Substitutions in a nanobody against an SCP2 domain-containing protein

The target is an SCP2 domain-containing protein from Pseudomonadota: MTLPLETLKERAAGDALLARFALDFDCALLIGDGDTDWLVRITRGEVVQVTKGPFIMPKTDLRLRAASDTWSKFLAPVPPPGYHDLLALRRFRRIQIEGDIQLMSAYLFYLKRLFALLRA

The starting nanobody, numbered sequentially rather than by an antibody scheme, is: QVQLVESGGGLVQVGGSLRLSCVVSGSTIDDAIMGWYRQAPGKRREMVADILSEDFTVYAGSVKGRFTISRDNAKKTSYLQMNNVKPEDTGVYYCRLKGERIYWGQGTQVTVSS

Modelled complex:
Amino acid sequence: MTLPLETLKERAAGDALLARFALDFDCALLIGDGDTDWLVRITRGEVVQVTKGPFIMPKTDLRLRAASDTWSKFLAPVPPPGYHDLLALRRFRRIQIEGDIQLMSAYLFYLKRLFALLRA
Amino acid sequence: QVQLVESGGGLVQVGGSLRLSCVVSGSTIDDAIMGWYRQAPGKRREMVADILSEDFTVYAGSVKGRFTISRDNAKKTSYLQMNNVKPEDTGVYYCRLKGERIYWGQGTQVTVSS
């Protein structure tokens, strides 16, 4: 049920792979976990704030929304086939990705690493 | 030894069409972003198109509606279909593979003439 997003800032701090992918990444990232929204603020590649909703018309650059069950499978230590990767989730219509798609493309590997840190 | 080999460049008349291909050896492309970038003389290399997956594509505003990027993961190939070309499309076109590392091809010249 619970995405461990409260700990994301701590998990991301000093991560060498995030730093590798991070060049100038600024993003207001909304993560929808079922009915619960989270806002992750990234400034110059650092996770600087993580806030649990609800929100009223938040300013966001990217929005990643999925059912809580989808997130649970995706973040399992060994995800089931088709749940192992953000693009697999999108291909099978298990996640909705909206917003600045050029930003998504530019920082896809940052985002993949960010979620990998939540599995740990 | 990851290598990217572009082909299909050349001379094309304004309003014409050209199809570029990029064949990757030494790696799969399944989990990579494939891209096409271009550079005109005296200008910075700029993104033309990226393809994150078969149905997830991003285009520069200047080419949207005219160019189409696609991929064939089984053939380890990315394509750029260039339609209704304009003089400003002239430049060297580079294939890019973005995974854990970024790899570039050597480029293929596209020249649009009237």
């Amino acid at each position: 049920m619970t995405l461990p997003l409260e700990t994301l800032k701590e998990r991301a701090a000093g991560d060498a792979l995030l730093a590798r992918f991070a060049l100038d990444f600024d993003c207001a990232l909304l993560i929808g976990d079922g009915d619960t929204d989270w806002l992750v603020r990234i400034t110059r590649g650092e996770v600087v704030q993580v806030t649990k909703g609800p929100f009223i018309m938040p300013k966001t650059d990217l929005r990643l929304r999925a059912a809580s069950d989808t997130w649970s499978k995706f973040l399992a230590p060994v995800p089931p086939p088709g749940y192992h990767d953000l693009l697999a989730l999108r291909r099978f219509r298990r996640i909705q990705i909206e917003g600045d798609i050029q930003l998504m493309s530019a920082y896809l590997f940052y985002l993949k690493r960010l979620f990998a840190l939540l599995r740990a | 030894q990851v290598q990217l080999v572009e082909s299909g460049g050349g001379l094309v008349q304004v309003g014409g069409s050209l199809r570029l291909s990029c064949v990757v050896s030494g790696s799969t492309i399944d989990d990579a972003i494939m891209g096409w970038y271009r550079q005109a003389p005296g200008k910075r290399r700029e993104m033309v198109a990226d393809i994150l997956s078969e149905d997830f594509t991003v285009y520069a505003g200047s080419v949207k509606g005219r160019f189409t990027i696609s991929r064939d993961n089984a053939k380890k190939t990315s394509y750029l279909q260039m339609n209704n070309v304009k003089p400003e499309d002239t430049g060297v076109y580079y294939c890019r593979l973005k995974g854990e590392r970024i790899y570039w091809g050597q480029g293929t010249q596209v020249t649009v003439s009237s």

All structures and binding outcomes here are computed predictions, not measurements.

What happens when the binder takes p.Ser53Gly and p.Asp55Met in CDR2, with p.Arg101Phe in CDR3? Predicted affinity falls sharply, and no reliable pose emerges. Binder Arg101 no longer brings a like charge near target Arg20, but methionine cannot keep Asp55's salt bridge to target Arg90. That loss may matter, though no substitution is tested alone.

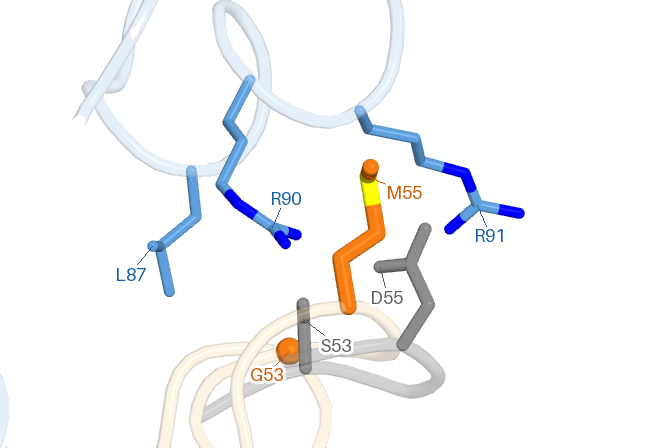
Binder p.Asp55Met and p.Ser53Gly are overlaid on the earlier pose, with old side chains gray, new ones orange and target Leu87, Arg90 and Arg91 blue. Here and below, any dashes link polar atoms that lie close in one sampled model; the text follows the consensus of the predictions, so the two can differ.

What does shortening a CDR2 acid, p.Glu54Asp, do? The design ranks far lower and cannot be placed confidently. Binder Glu54 only grazes target Arg91, so the contacts do not explain this.

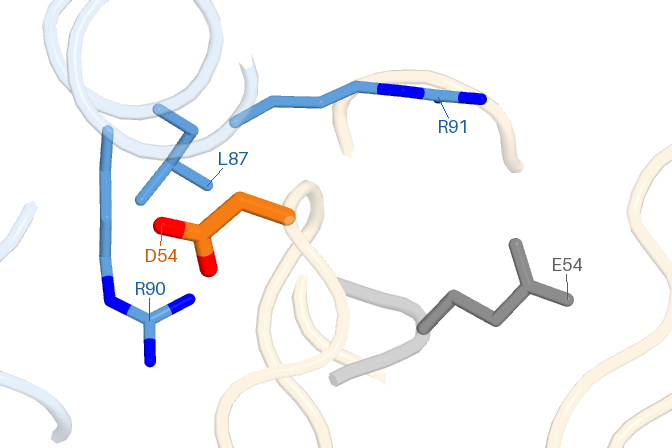
Binder p.Glu54Asp is overlaid on the earlier pose near target Leu87, Arg90 and Arg91.

How does p.Tyr59Asn in CDR2 fare? Predicted affinity is about unchanged, and the starting sequence remains the working design. A backbone hydrogen bond to target Gln102 disappears, as does binder Val58's contact with target Ile101, suggesting that neither is essential here.

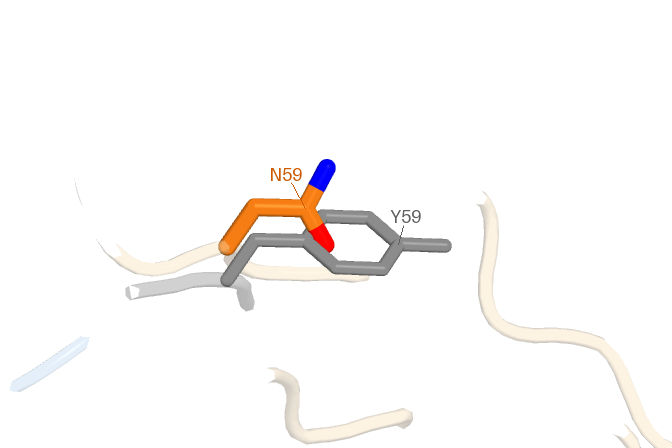
Binder p.Tyr59Asn is shown in close-up.

What about three substitutions, p.Asp31Ser and p.Ile33Val in CDR1 with p.Asp55Glu in CDR2? The modelled interaction gets weaker. Binder position 31 stays peripheral, Val33 loses isoleucine's packing against target Leu108 and Phe109, and Glu55 loses the salt bridge and hydrogen bond to target Arg90. Binder Lys98 also slips off Phe109. Any of these losses could contribute.

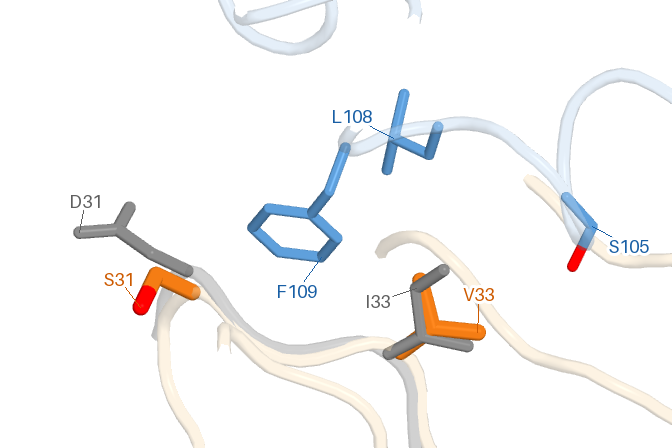
Binder p.Ile33Val and p.Asp31Ser appear with target Ser105, Leu108 and Phe109.

Does exchanging isomers in CDR2, p.Leu52Ile, matter? It is expected to reduce affinity greatly, leaving no dependable pose. Binder Leu52 rests against target Ser105, and branching closer to the backbone may fit that space poorly.

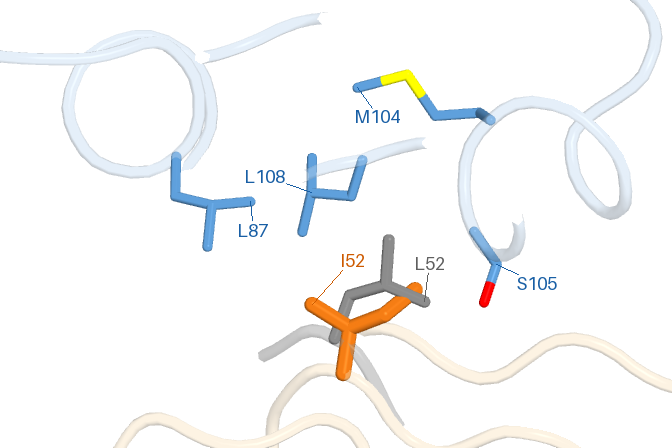
Binder p.Leu52Ile appears with target Leu87, Met104, Ser105 and Leu108.

What follows from p.Ser53Arg in CDR2 with p.Lys98Pro and p.Glu100Ala in CDR3? The design ranks far lower, its placement uncertain. In the working design, binder Lys98 hydrogen-bonds to the backbone of target Ala106 and lies against Phe109, while binder Glu100 makes a backbone hydrogen bond to target Arg20. Proline cannot donate lysine's bond and may distort the loop, but its share of the effect is unknown.

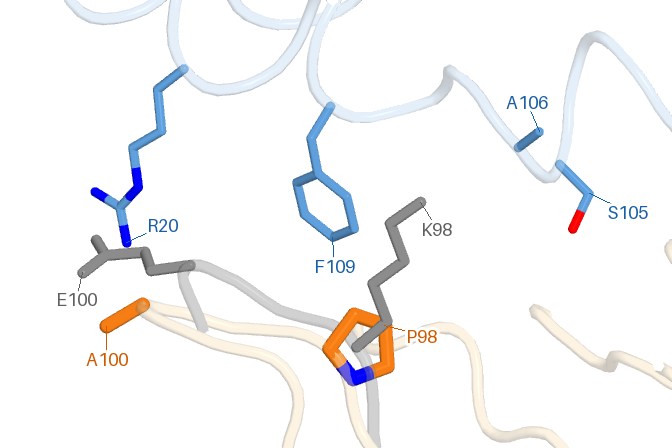
Binder p.Lys98Pro and p.Glu100Ala are overlaid on the earlier pose near target Arg20, Ser105, Ala106 and Phe109.

And p.Lys98Gln alone? Predicted affinity falls steeply, with no trustworthy pose. Glutamine is shorter and uncharged, and in these surroundings it may not reproduce lysine's contacts with target Ala106 and Phe109.

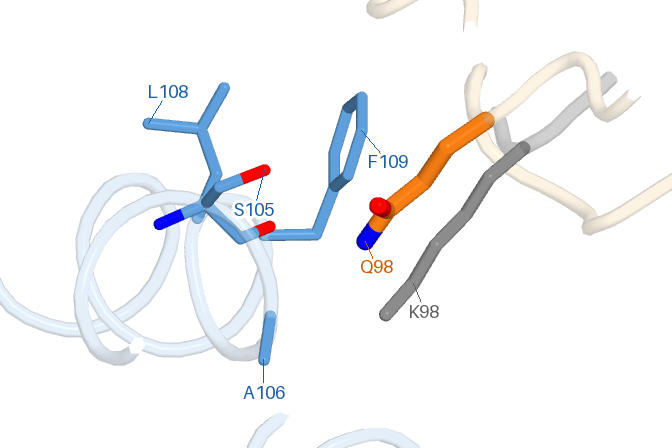
Binder p.Lys98Gln appears with target Ser105, Ala106, Leu108 and Phe109.

Where do p.Phe56Gln in CDR2 and p.Lys98Ser and p.Glu100Tyr in CDR3 lead? The modelled interaction gets much weaker, and no clear pose remains. Binder Phe56 nestles among target Leu87, Arg90, Ile101 and Met104. A polar amide probably suits this largely hydrophobic patch poorly, although the CDR3 substitutions could also be responsible.

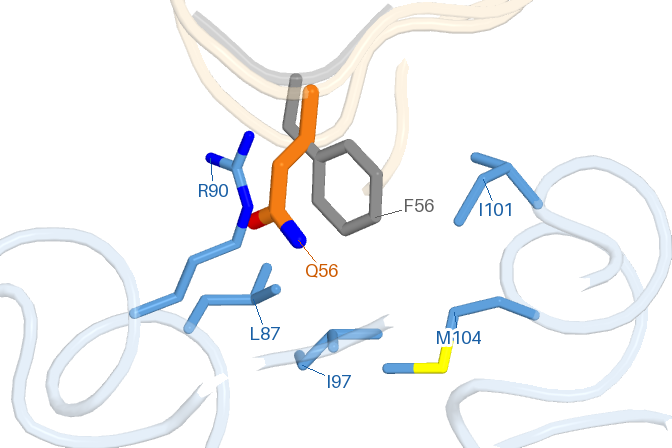
Binder p.Phe56Gln is overlaid on the earlier pose near target Leu87, Arg90, Ile97, Ile101 and Met104.

What does one more carbon in CDR2, p.Val58Leu, do? Predicted affinity rises, and this becomes the working design. Leucine keeps valine's contact with target Gln102 but not Ile101, and the pose shifts. Binder Asp30 gains a backbone hydrogen bond to target Arg91, and binder Asp31 bonds to target His84, though it also nears the like-charged Asp85. Binder Ile33 leaves target Phe109, binder Phe56 leaves target Leu87, and binder Asp55 loses its backbone bond to target Arg90. The benefit may therefore come from the overall repositioning.

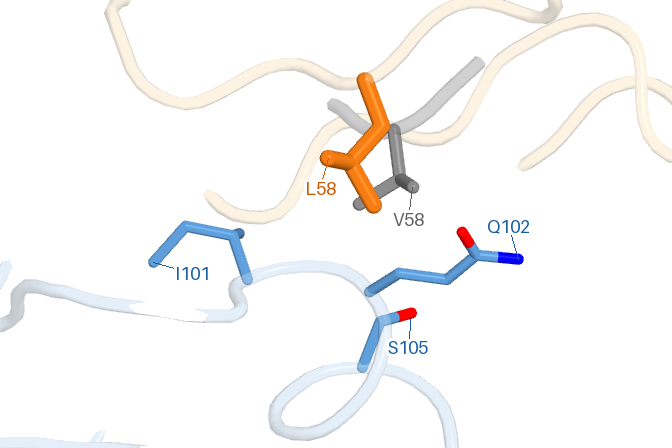
Binder p.Val58Leu appears with target Ile101, Gln102 and Ser105.

How does this working design respond to p.Asp30Gln and p.Asp31His in CDR1, p.Leu52Val in CDR2 and p.Ile102Thr in CDR3? The result ranks far lower and lacks a reliable pose. Histidine cannot replace binder Asp31's salt bridge to target Arg91. The smaller Val52 and Thr102 also offer less surface to target Ser105 and Phe109, respectively, so several causes are plausible.

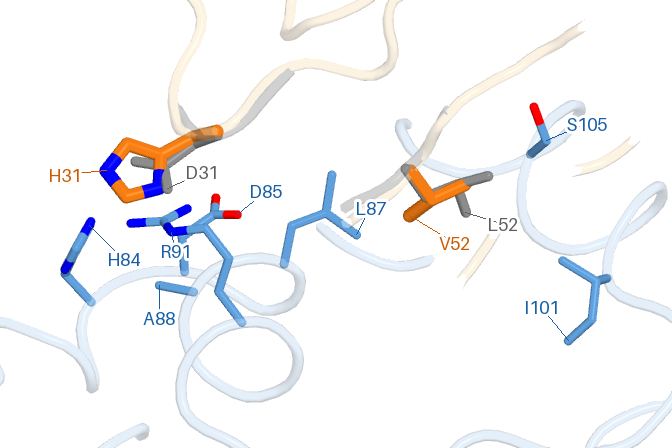
Binder p.Asp31His and p.Leu52Val are overlaid on the earlier pose near target His84, Asp85, Leu87, Arg91 and Ser105.

What if three side chains grow, through p.Leu52Arg, p.Lys98Tyr and p.Gly99Val? Predicted affinity falls a long way, and the pose becomes uncertain. Binder Leu52 sits against target Ser105, Lys98 bonds to the target backbone at Ser105 and Ala106, and neighbouring Gly99 brushes target Phe109. Added bulk may crowd this helical stretch.

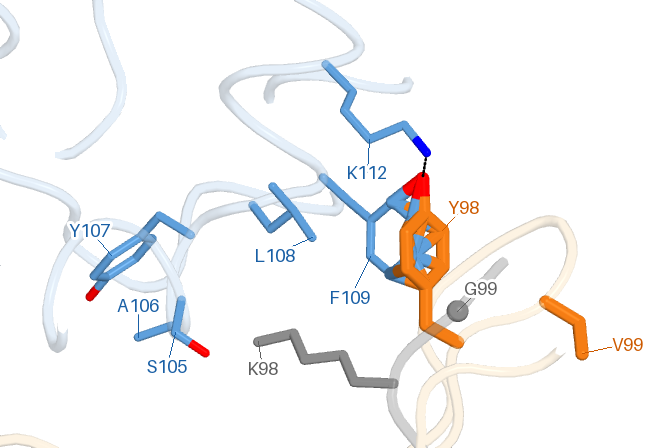
Binder p.Lys98Tyr and p.Gly99Val appear with target Ser105 through Phe109 and Lys112.

How does p.Lys98Gln behave with binder Leu58 in place? Again the modelled interaction gets much weaker, without a convincing pose. Here too, glutamine alone seems unable to replace lysine's bonds to the target backbone and its contact with target Phe109.

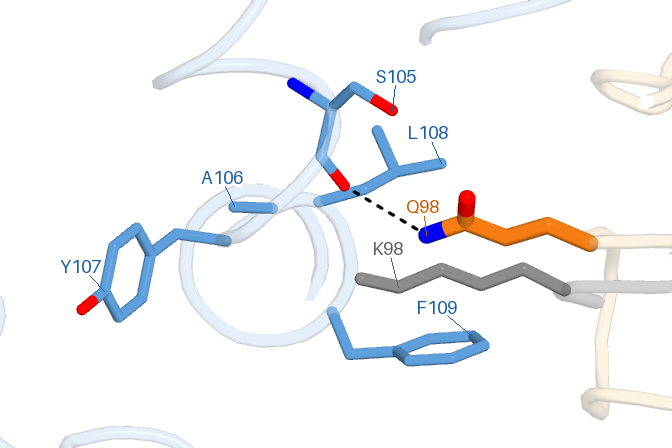
Binder p.Lys98Gln appears with target Ser105 through Phe109.

What comes of p.Ala32Leu in CDR1 with p.Leu52Met and the reversion p.Leu58Val in CDR2? Together they are expected to enhance affinity, and all three enter the working design. Binder Leu32 reaches target Phe109, flexible Met52 touches target Leu87 and Met104 as well as Ser105, and Val58 regains target Ile101. Elsewhere, binder Glu100 recovers its bond to target Arg20, while binder Lys98 and Ile102 lose their respective contacts with target Ser105 and Phe109. Broader hydrophobic packing is a plausible explanation, but no single substitution can take the credit.

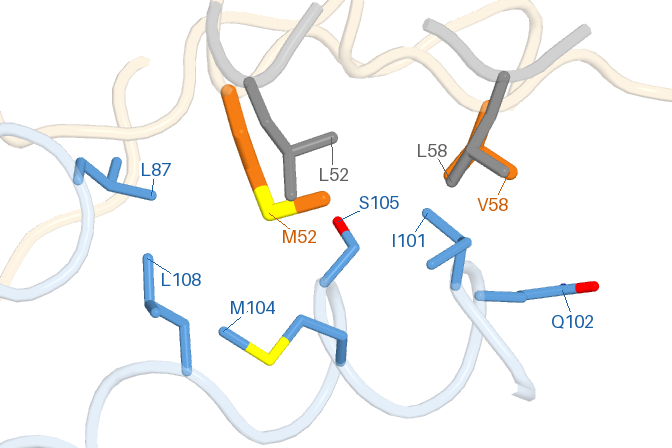
Binder p.Leu52Met and p.Leu58Val appear with target Leu87, Ile101, Gln102, Met104, Ser105 and Leu108.

What is the effect of p.Ile33Val, p.Phe56Val, p.Gly99Ile and p.Arg101Phe, spread over all three loops? The design ranks far lower, with no settled placement. Binder Phe56 spans target Leu87, Arg90, Ile97, Ile101 and Met104, a surface that valine is probably too small to cover. The other substitutions may add to the loss.

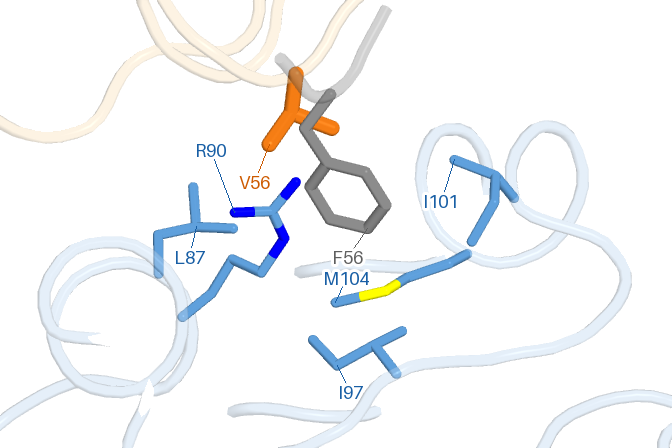
Binder p.Phe56Val appears with target Leu87, Arg90, Ile97, Ile101 and Met104.

What does p.Ile33Val do by itself? Predicted affinity falls. Isoleucine touches target Ser105 and Leu108, whereas valine keeps only Leu108, so the extra carbon appears useful in this pose.

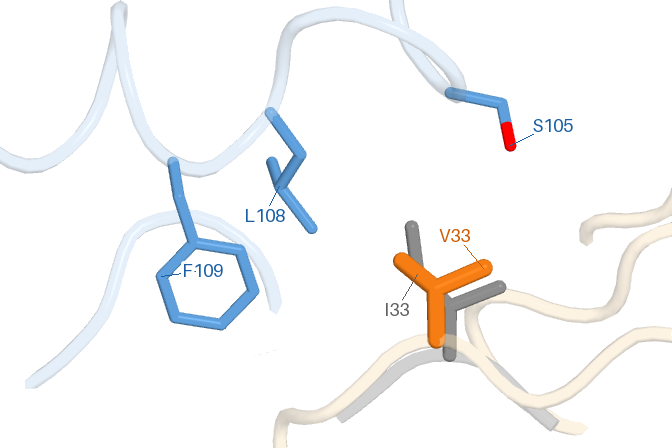
Binder p.Ile33Val appears with target Ser105, Leu108 and Phe109.

What if p.Ile33Val comes with p.Lys98Met and the reversions p.Leu32Ala and p.Met52Leu? The modelled interaction gets weaker. Binder Ala32 loses target Phe109, Val33 makes only glancing contacts, and Leu52 trades target Met104 for Leu108. Binder Met98 lies against Phe109 but cannot make lysine's hydrogen bond to target Ala106. Binder Asp30 and Asp31 also lose their bonds to target Arg91 and His84. Together these losses seem to outweigh binder Met47's regained contact with target Gln102.

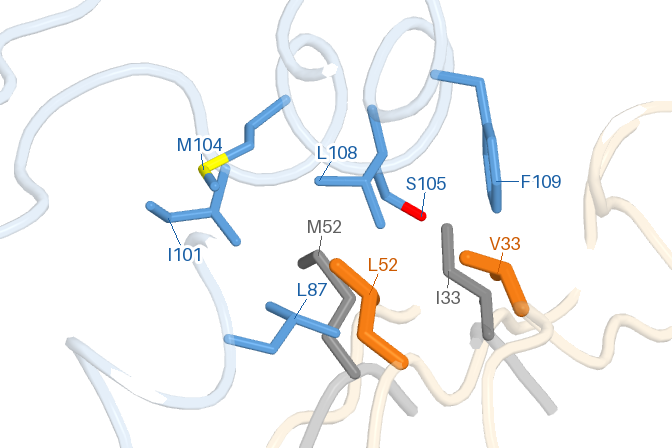
Binder p.Met52Leu and p.Ile33Val appear with target Leu87, Ile101, Met104, Ser105, Leu108 and Phe109.

How do p.Ile33Val, p.Glu54Asp, p.Phe56Trp and p.Lys98Gln fare together? Predicted affinity rises, and all four join the working design. The pose shifts, and binder Gln98 lies against target Phe21, Tyr107 and Phe109 while hydrogen-bonding to the target backbone at Ser105, Ala106, Leu108 and Phe109. An amide can both donate and accept hydrogen bonds, which may suit this site. Binder Asp54 touches target Leu87 and forms a salt bridge with Arg90, whereas Glu54 had no lasting contact. Binder Trp56 covers target Leu87, Arg90 and Ile101, and binder Val33 moves onto target Phe109. Binder Asp30 and Asp31 give up their hydrogen bonds to target Arg91 and His84.

Three of these substitutions ranked lower when tried alone, so their value appears to depend on their surroundings. Tryptophan is never tested separately and cannot be given the credit.

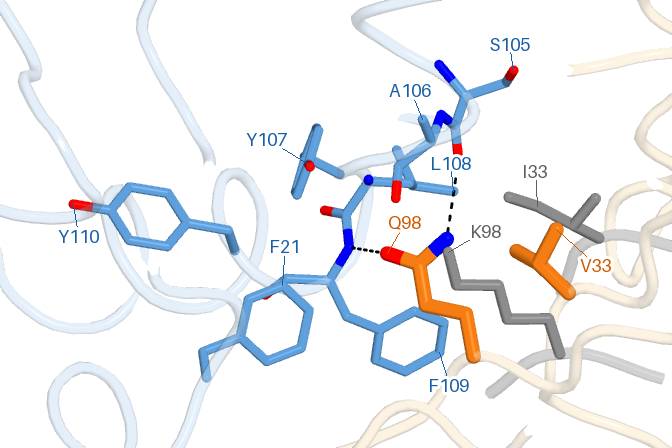
Binder p.Lys98Gln and p.Ile33Val appear with target Phe21 and Ser105 through Tyr110.

This design is the best overall, ranking far higher than the start, with a confidently predicted interface. It carries p.Ala32Leu, p.Ile33Val, p.Leu52Met, p.Glu54Asp, p.Phe56Trp and p.Lys98Gln: QVQLVESGGGLVQVGGSLRLSCVVSGSTIDDLVMGWYRQAPGKRREMVADIMSDDWTVYAGSVKGRFTISRDNAKKTSYLQMNNVKPEDTGVYYCRLQGERIYWGQGTQVTVSS

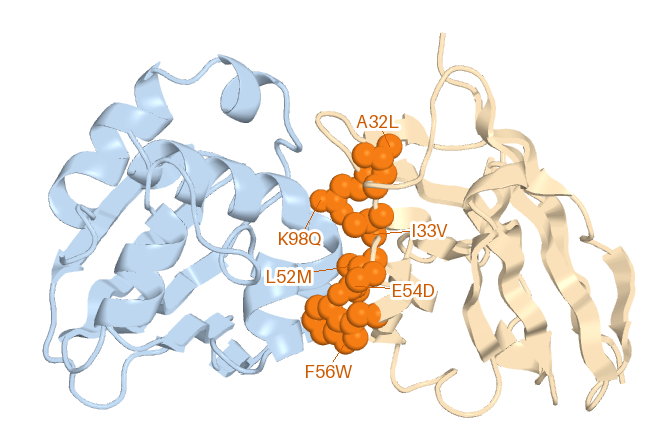
The final complex shows the target in pale blue and the binder in pale orange, with side chains that differ from the start as orange spheres.

What, then, does this target want from a binder? The predictions favor a large aromatic at binder position 56 and a flexible hydrophobic side chain at 52, covering the target surface around Leu87, Ile101 and Ser105, with an acid at 54 or 55 paired to target Arg90. They favor aliphatic side chains at binder positions 32 and 33 against target Phe109, and at 58 beside target Gln102. Binder position 98 does best when it hydrogen-bonds to the target backbone around Ala106, through lysine in the earlier poses or glutamine in the final combination.

The predictions disfavor designs with a small or polar residue at binder position 56, or a beta-branched or charged one at 52, although most of that evidence comes from combined substitutions. They also caution against assuming that a conservative substitution is harmless, or that one from a favorable combination will help alone.